# Nanobody mutations against an Altiarchaeales antitoxin

Target sequence: MTTASHYVFMDLEEMIKNGKYSKLHEISEKYSDRYNEDNELQTICDKIINSLATENQQELENIKKDLQQLINTRKMQTGGGSRLWFEDRR

Starting nanobody (VHH) sequence: QVQLQESGGGLVQAGGSLRLSCAASGTSLSIRALGWYRQAPGKQREWVAGIIGSTVTLYADFVKGRFTISRDNAKNTVFLQMNSLKPEDTAVYYCNRLELIFRPKEGPWGKGTQVTVSS

Modelled complex:
Amino acid sequence: MTTASHYVFMDLEEMIKNGKYSKLHEISEKYSDRYNEDNELQTICDKIINSLATENQQELENIKKDLQQLINTRKMQTGGGSRLWFEDRR
Amino acid sequence: QVQLQESGGGLVQAGGSLRLSCAASGTSLSIRALGWYRQAPGKQREWVAGIIGSTVTLYADFVKGRFTISRDNAKNTVFLQMNSLKPEDTAVYYCNRLELIFRPKEGPWGKGTQVTVSS
């Protein structure tokens, strides 16, 4: 199973930290080809939209914690997520 | 069953204005996020604007300052006010749910509403 890299969750976290929700469109475009089988990405995006729609600031704080966990988990699942082993071909 | 219907298109001269409507029909009363999209002949469909809840609005770079998205919750309708129209805005305009940030598949699309801007 190929998972999306942790980078999408980093971009989402940065968006929320900065309160720049116009970035949601850019993130959606950037990662549009990766999501048909990424339930965690779909779930966290749905939570973000619901929290924005209800103006629930506490939920946005909880989502930032969830994103950090997703980032860490995705790095561990991909053997650290390092591009060095992929790019350091001998 | 909820359906979204676009209306308000037409023929206008460059510099003119149009107001598009996206009305929900059926039994559903509330849709949390909606987007406007457009497709010109020979081009891929592209996102134009979105609204999340009542206050979070988003715009593609090419439309900043000319278009305004808004919603009337009492009428269950979302509007796209388009000002300073240019011939390159000519397209069929569609609304759809903004259910996912990412768009891996076609959702159901309506017939859309034609906007034609003459020079």

The target was an antitoxin, or possibly one domain of it, from unclassified Candidatus Altiarchaeales. The site was mostly helical, spanning target residues Tyr21 to Asn36 and Leu41 to Glu55. Initially, the binder's CDR1 touched target Asn50 and Ala53, CDR2 reached from Tyr21 to Glu55, and CDR3 lay against residues including Ser28, Tyr35 and Cys45. Binder framework residue Trp47 rested on target His25.

All structures and binding outcomes here were computed, and none was measured. Numbering runs sequentially along each chain, without an antibody scheme. Each trial mutated the binder and was compared with the current lead, meaning the best design up to then.

## CDR1 and the CDR3 loop

In the first trial, p.Arg32Asn + p.Pro104Trp left predicted binding about the same. In CDR1, Asn32 kept the arginine's hydrogen bond to target Asn50 and its contact with Ala53, but no longer packed against Asn50. In CDR3, Pro104 had grazed target Asn36, and Trp104 merely grazed Ser28, Glu29 and Ser32. New contacts elsewhere, including a salt bridge from binder Lys105 to target Asp33, brought no net benefit.

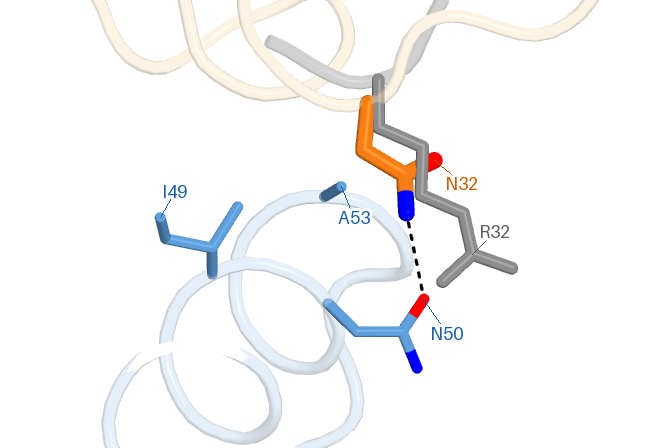
The p.Arg32Asn mutation beside target Ile49, Asn50 and Ala53, with the old side chain gray, the new one orange and target residues blue. In every panel, a dashed line is a polar contact in that particular model; the text goes by what most predictions agree on, which may be fewer bonds.

The pair p.Arg32Trp + p.Leu100Ala was predicted to be harmless, though no improvement. Trp32 lost the hydrogen bond to target Asn50, and Ala100 gave up the leucine's faint contact with target Ile49. The pose shifted, binder Ser54 replaced Thr55 as the partner of target Glu55, and binder Phe102 lost its backbone hydrogen bond to target Ser28. Neither original side chain seemed essential at this stage.

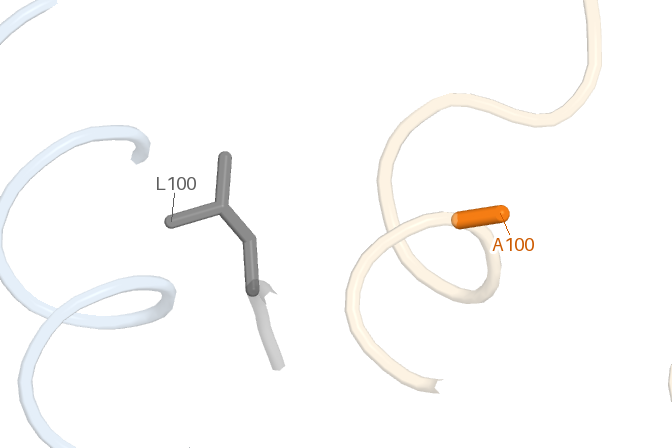
The p.Leu100Ala mutation, with the old binder laid onto the new pose and no target residue close enough to draw.

## CDR2 and CDR3 across the helices

With p.Gly53Tyr in CDR2, predicted affinity was lower. The glycine had just touched target Ala53, whereas the tyrosine found no steady partner, and binder Phe102 lost its backbone hydrogen bond to target Ser28. The ring may have disturbed the loop while adding no useful packing.

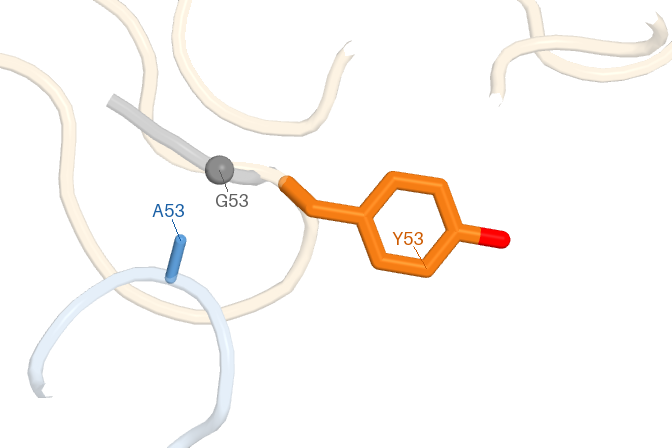
The p.Gly53Tyr mutation beside target Ala53.

The CDR3 mutation p.Phe102Ile was computed to be neutral. Isoleucine still packed against target Ser28, Tyr35 and Cys45, although the contact with Ile27 and the backbone hydrogen bond to Ser28 disappeared. A smaller hydrophobic side chain apparently sufficed here.

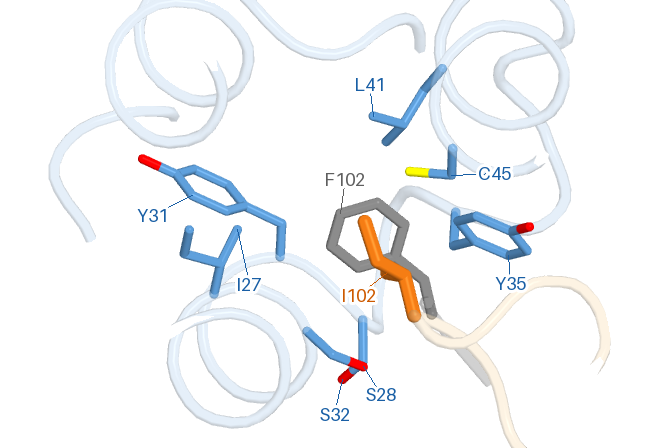
The p.Phe102Ile mutation among target residues including Ile27, Ser28, Tyr35 and Cys45.

Predicted binding was weaker with p.Gly53Asn. Unlike glycine, asparagine packed against target Glu55 and hydrogen-bonded to it. However, the pose shifted, and the hydrogen bonds from binder Thr55 to target Glu55 and from binder Phe102 to target Ser28 were lost. Since tyrosine had also fared poorly, this position may have needed glycine's small size or backbone freedom.

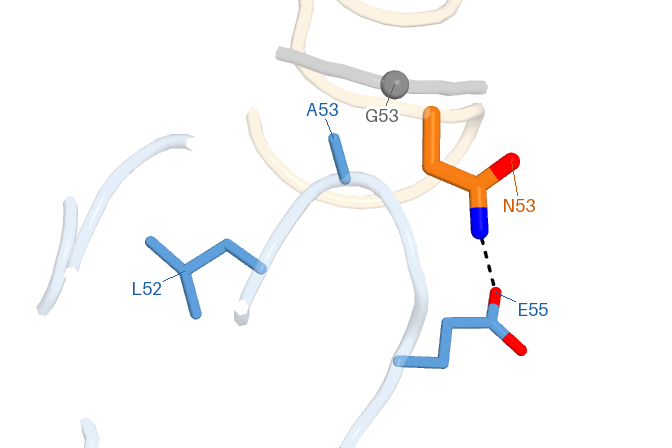
The p.Gly53Asn mutation near target Leu52, Ala53 and Glu55.

Further along CDR2, p.Val56Ile was predicted to be helpful. Valine had only brushed target Tyr21 and Leu52, while isoleucine packed against both, so its extra carbon probably filled a hydrophobic gap. The hydrogen bond to target Glu55 passed from binder Thr55 to Ser54. This design became the current lead.

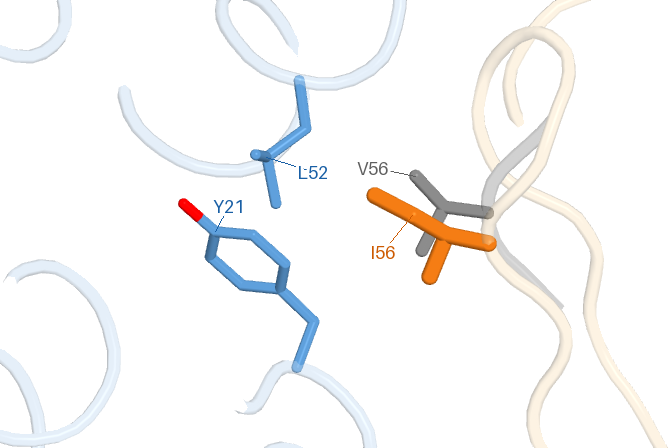
The p.Val56Ile mutation beside target Tyr21 and Leu52.

## CDR3 and the patch around target Tyr35

On this lead, p.Ile101Phe was computed to be unfavorable. CDR3 sat differently than at the start, with Ile101 packed against target Tyr35 and its backbone hydrogen-bonded to Ser28. Phenylalanine kept both interactions and added packing on target Ile27, Ser28, Leu41 and Cys45, while binder Ser54 lost its hydrogen bond to target Glu55. The broader packing may have come at a cost to the overall fit.

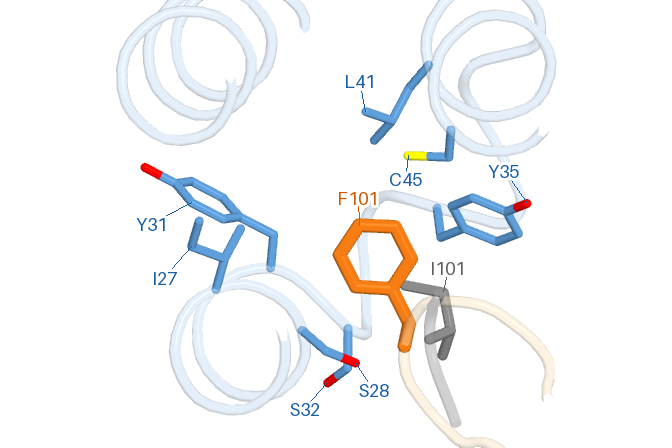
The p.Ile101Phe mutation among target residues including Ile27, Ser28, Tyr35, Leu41 and Cys45.

For p.Leu100Gly + p.Ile101Phe, predicted affinity was higher. Leu100 had packed against target Leu24, Cys45 and Ile49, with a backbone hydrogen bond to Ser28. Gly100 instead made backbone hydrogen bonds to target Tyr35 and Asp46. Phe101 lay against target Ile27, Ser28, Tyr31, Tyr35, Leu41 and Cys45, and binder Arg103 gained contacts with target Ser32 and Tyr35.

Because Phe101 alone had been unfavorable, the glycine made the difference, plausibly by giving the loop room and flexibility to seat the ring. Both mutations were carried forward in the current lead.

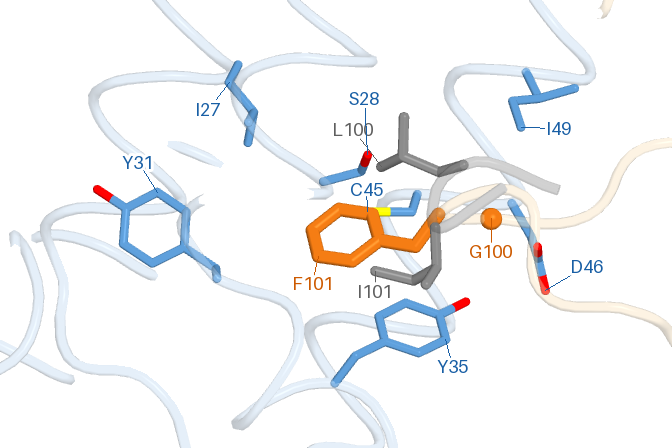
The p.Leu100Gly + p.Ile101Phe mutations near target residues including Ile27, Tyr31, Tyr35, Cys45 and Asp46.

## CDR1 and CDR2 along the helix faces

In CDR2, p.Leu58Phe + p.Tyr59Phe made little difference to predicted binding. Phe58 kept the leucine's contact with target Ser22 and added Leu24, while position 59 still only skimmed target His25. Hydrogen bonds from binder Ser54 to target Glu55 and from binder Gly100 to target Asp46 were lost, perhaps offsetting the added packing.

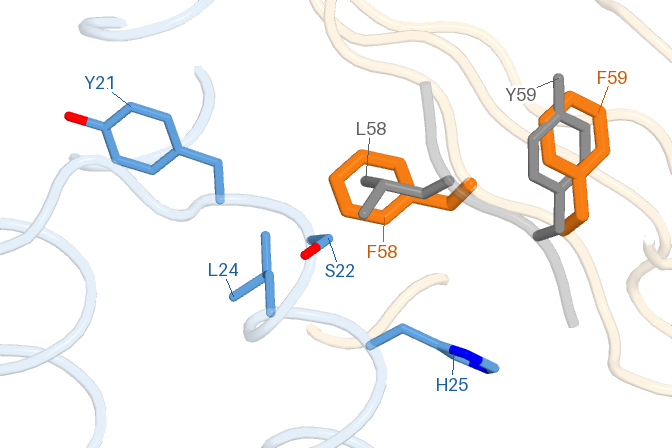
The p.Leu58Phe + p.Tyr59Phe mutations near target Tyr21, Ser22, Leu24 and His25.

Predicted binding was far weaker after p.Ala33Trp in CDR1. Alanine had lightly touched target Ile49 and Ala53, and tryptophan packed against both, while binder Phe102 came away from target Ser28. These changes did not explain so large a drop, though crowding by the bulky ring was a possibility.

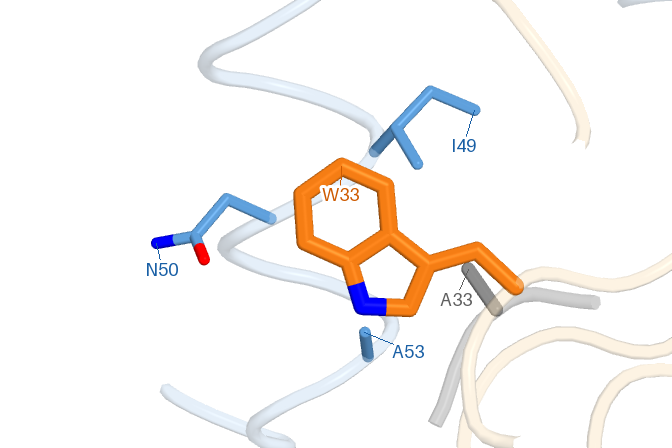
The p.Ala33Trp mutation beside target Ile49, Asn50 and Ala53.

The mutation p.Tyr59Val was predicted to be harmless, without displacing the current lead. Valine, like tyrosine and phenylalanine, made only glancing contact with target His25, suggesting that this CDR2 side chain contributed little.

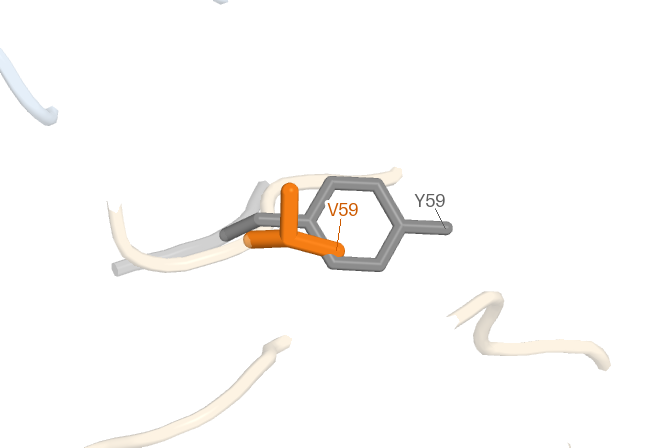
The p.Tyr59Val mutation, with no target residue close enough to draw.

Together, p.Ile52Tyr + p.Leu58Lys were computed to be strongly unfavorable. Ile52 had packed against target Ile49, Leu52 and Ala53, and Leu58 against target Ser22. The mutant could not be placed reliably on the target, so there were no new contacts to interpret. A larger ring at a snug position or a charge near a hydrophobic surface could each have been responsible, and the trial did not separate them.

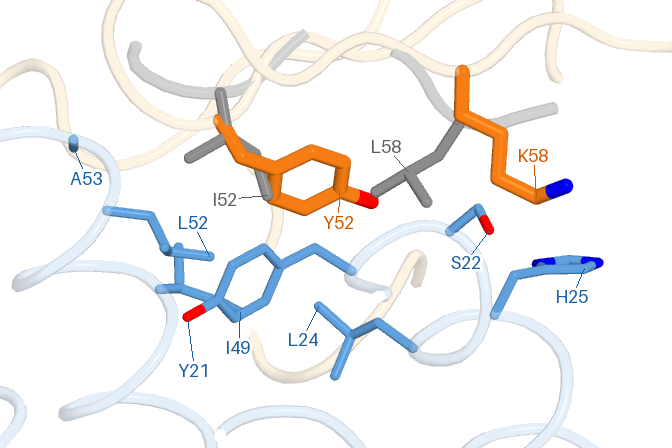
The p.Ile52Tyr + p.Leu58Lys mutations, with target residues including Ser22, Ile49, Leu52 and Ala53.

## CDR3 between the helices

Shortening a CDR3 side chain with p.Arg103Ser was predicted to be harmful. Arginine had packed against target Tyr35 and hydrogen-bonded to Asn36 and the backbone of Ser32. Serine scarcely reached Tyr35, and binder Gly100 also lost its hydrogen bond to that residue. The long arginine probably helped hold the loop in place.

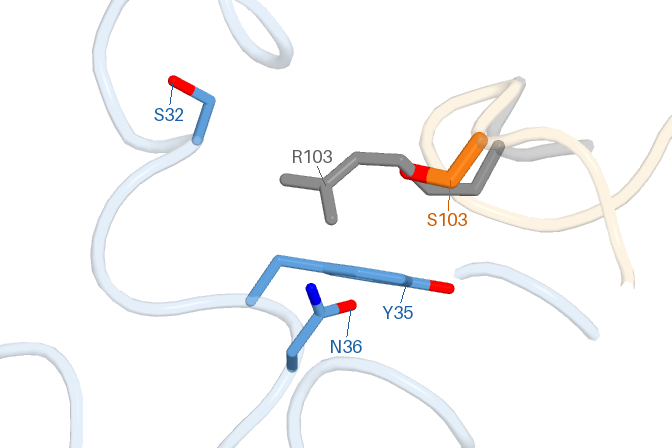
The p.Arg103Ser mutation near target Ser32, Tyr35 and Asn36.

With p.Phe102Leu, predicted binding was stronger. Phe102 had by now moved to pack against target Leu24, His25 and Ser28, and leucine kept only Leu24 and His25. Elsewhere, binder Leu58 gained packing on target Leu24, and binder Leu98 on target Ile49, suggesting that the smaller side chain let its neighbors settle closer. The gain came despite binder Arg103 losing its hydrogen bond to target Ser32, and binder Glu99 approaching the similarly charged target Asp46. This design became the current lead.

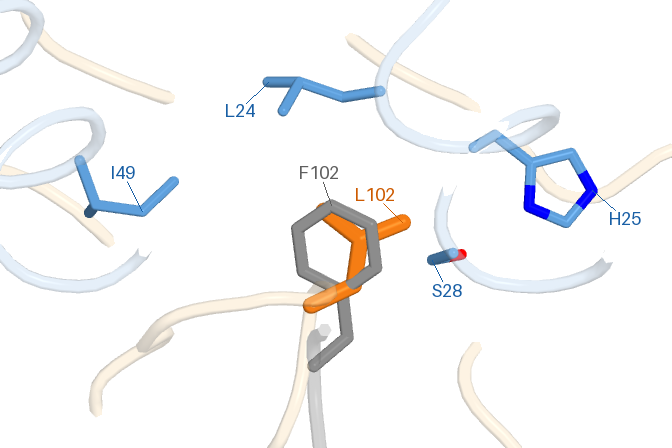
The p.Phe102Leu mutation near target Leu24, His25, Ser28 and Ile49.

The reversion p.Gly100Leu was computed to be unfavorable. Leucine packed against target Leu24, Cys45, Ile48 and Ile49, but the backbone hydrogen bonds to Tyr35 and Asp46 were gone, as was binder Leu98's packing on target Ile49. This supported the inference that Phe101 worked best with glycine beside it.

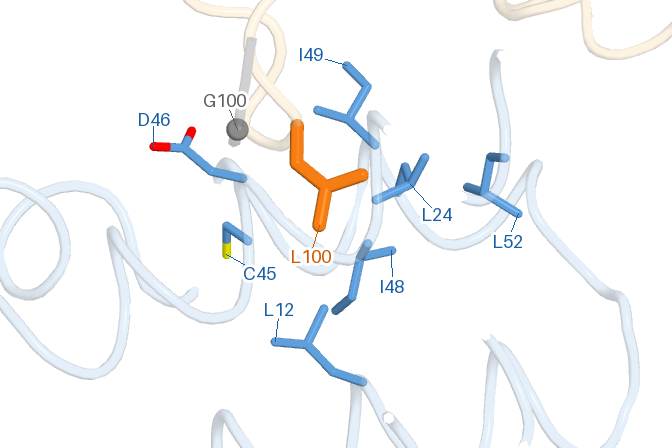
The p.Gly100Leu mutation among target residues including Leu24, Cys45, Asp46, Ile48 and Ile49.

Predicted affinity was much lower with p.Phe101Ala. Alanine still touched target Ile27, Tyr35 and Cys45 and gained a backbone hydrogen bond to Ser28, but lost the ring's packing on Ser28, Tyr31 and Leu41. Binder Leu58 and Leu98 also left target Leu24 and Ile49, respectively. A methyl group was probably too small to anchor the loop in this patch.

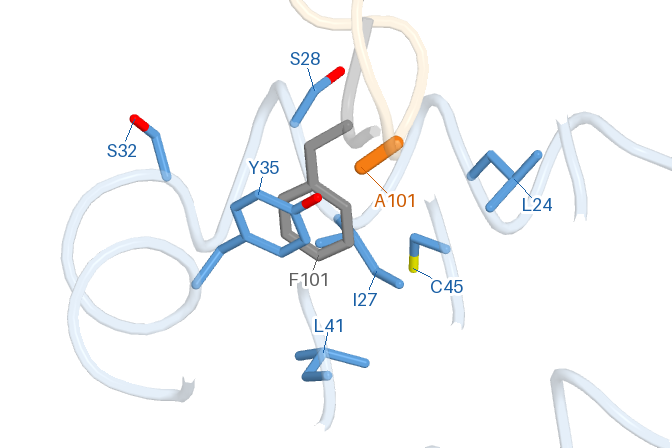
The p.Phe101Ala mutation among target residues including Ile27, Ser28, Tyr35, Leu41 and Cys45.

## The whole interface

The best design carried p.Val56Ile + p.Leu100Gly + p.Ile101Phe + p.Phe102Leu. Its predicted binding was far stronger than that of the starting nanobody, and its interface was modelled with confidence.

Final sequence: QVQLQESGGGLVQAGGSLRLSCAASGTSLSIRALGWYRQAPGKQREWVAGIIGSTITLYADFVKGRFTISRDNAKNTVFLQMNSLKPEDTAVYYCNRLEGFLRPKEGPWGKGTQVTVSS

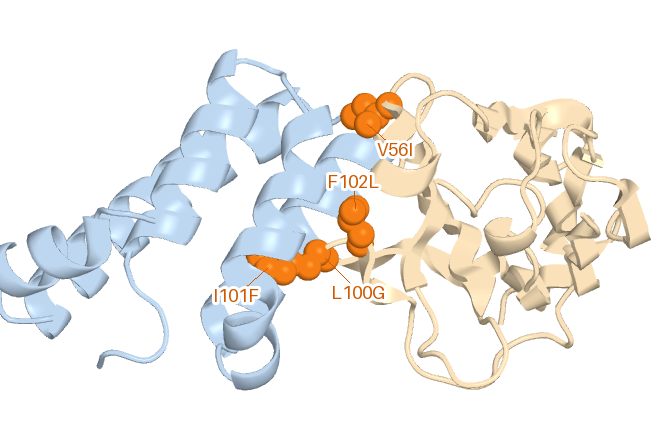
The final complex, with the target pale blue, the binder pale orange and side chains that differ from the start as orange spheres.

The predictions favored a CDR3 anchored by an aromatic ring at binder position 101, in the patch lined by target Ile27, Tyr31, Tyr35, Leu41 and Cys45. This depended on Gly100, whose backbone hydrogen-bonded to target Tyr35 and Asp46. They also favored a medium-sized hydrophobic leucine at 102, against target Leu24 and His25, and a long arginine at 103, reaching target Tyr35 and Asn36.

In CDR2, they favored isoleucine at 56, against target Tyr21 and Leu52, while position 59 tolerated change. Binder Ile52 and Leu58 supplied further packing, and Ser54 hydrogen-bonded to target Glu55. The predictions argued against tryptophan at binder position 33, tyrosine or asparagine at 53, Tyr52 combined with Lys58, leucine at 100 beside Phe101, and short side chains at 101 or 103.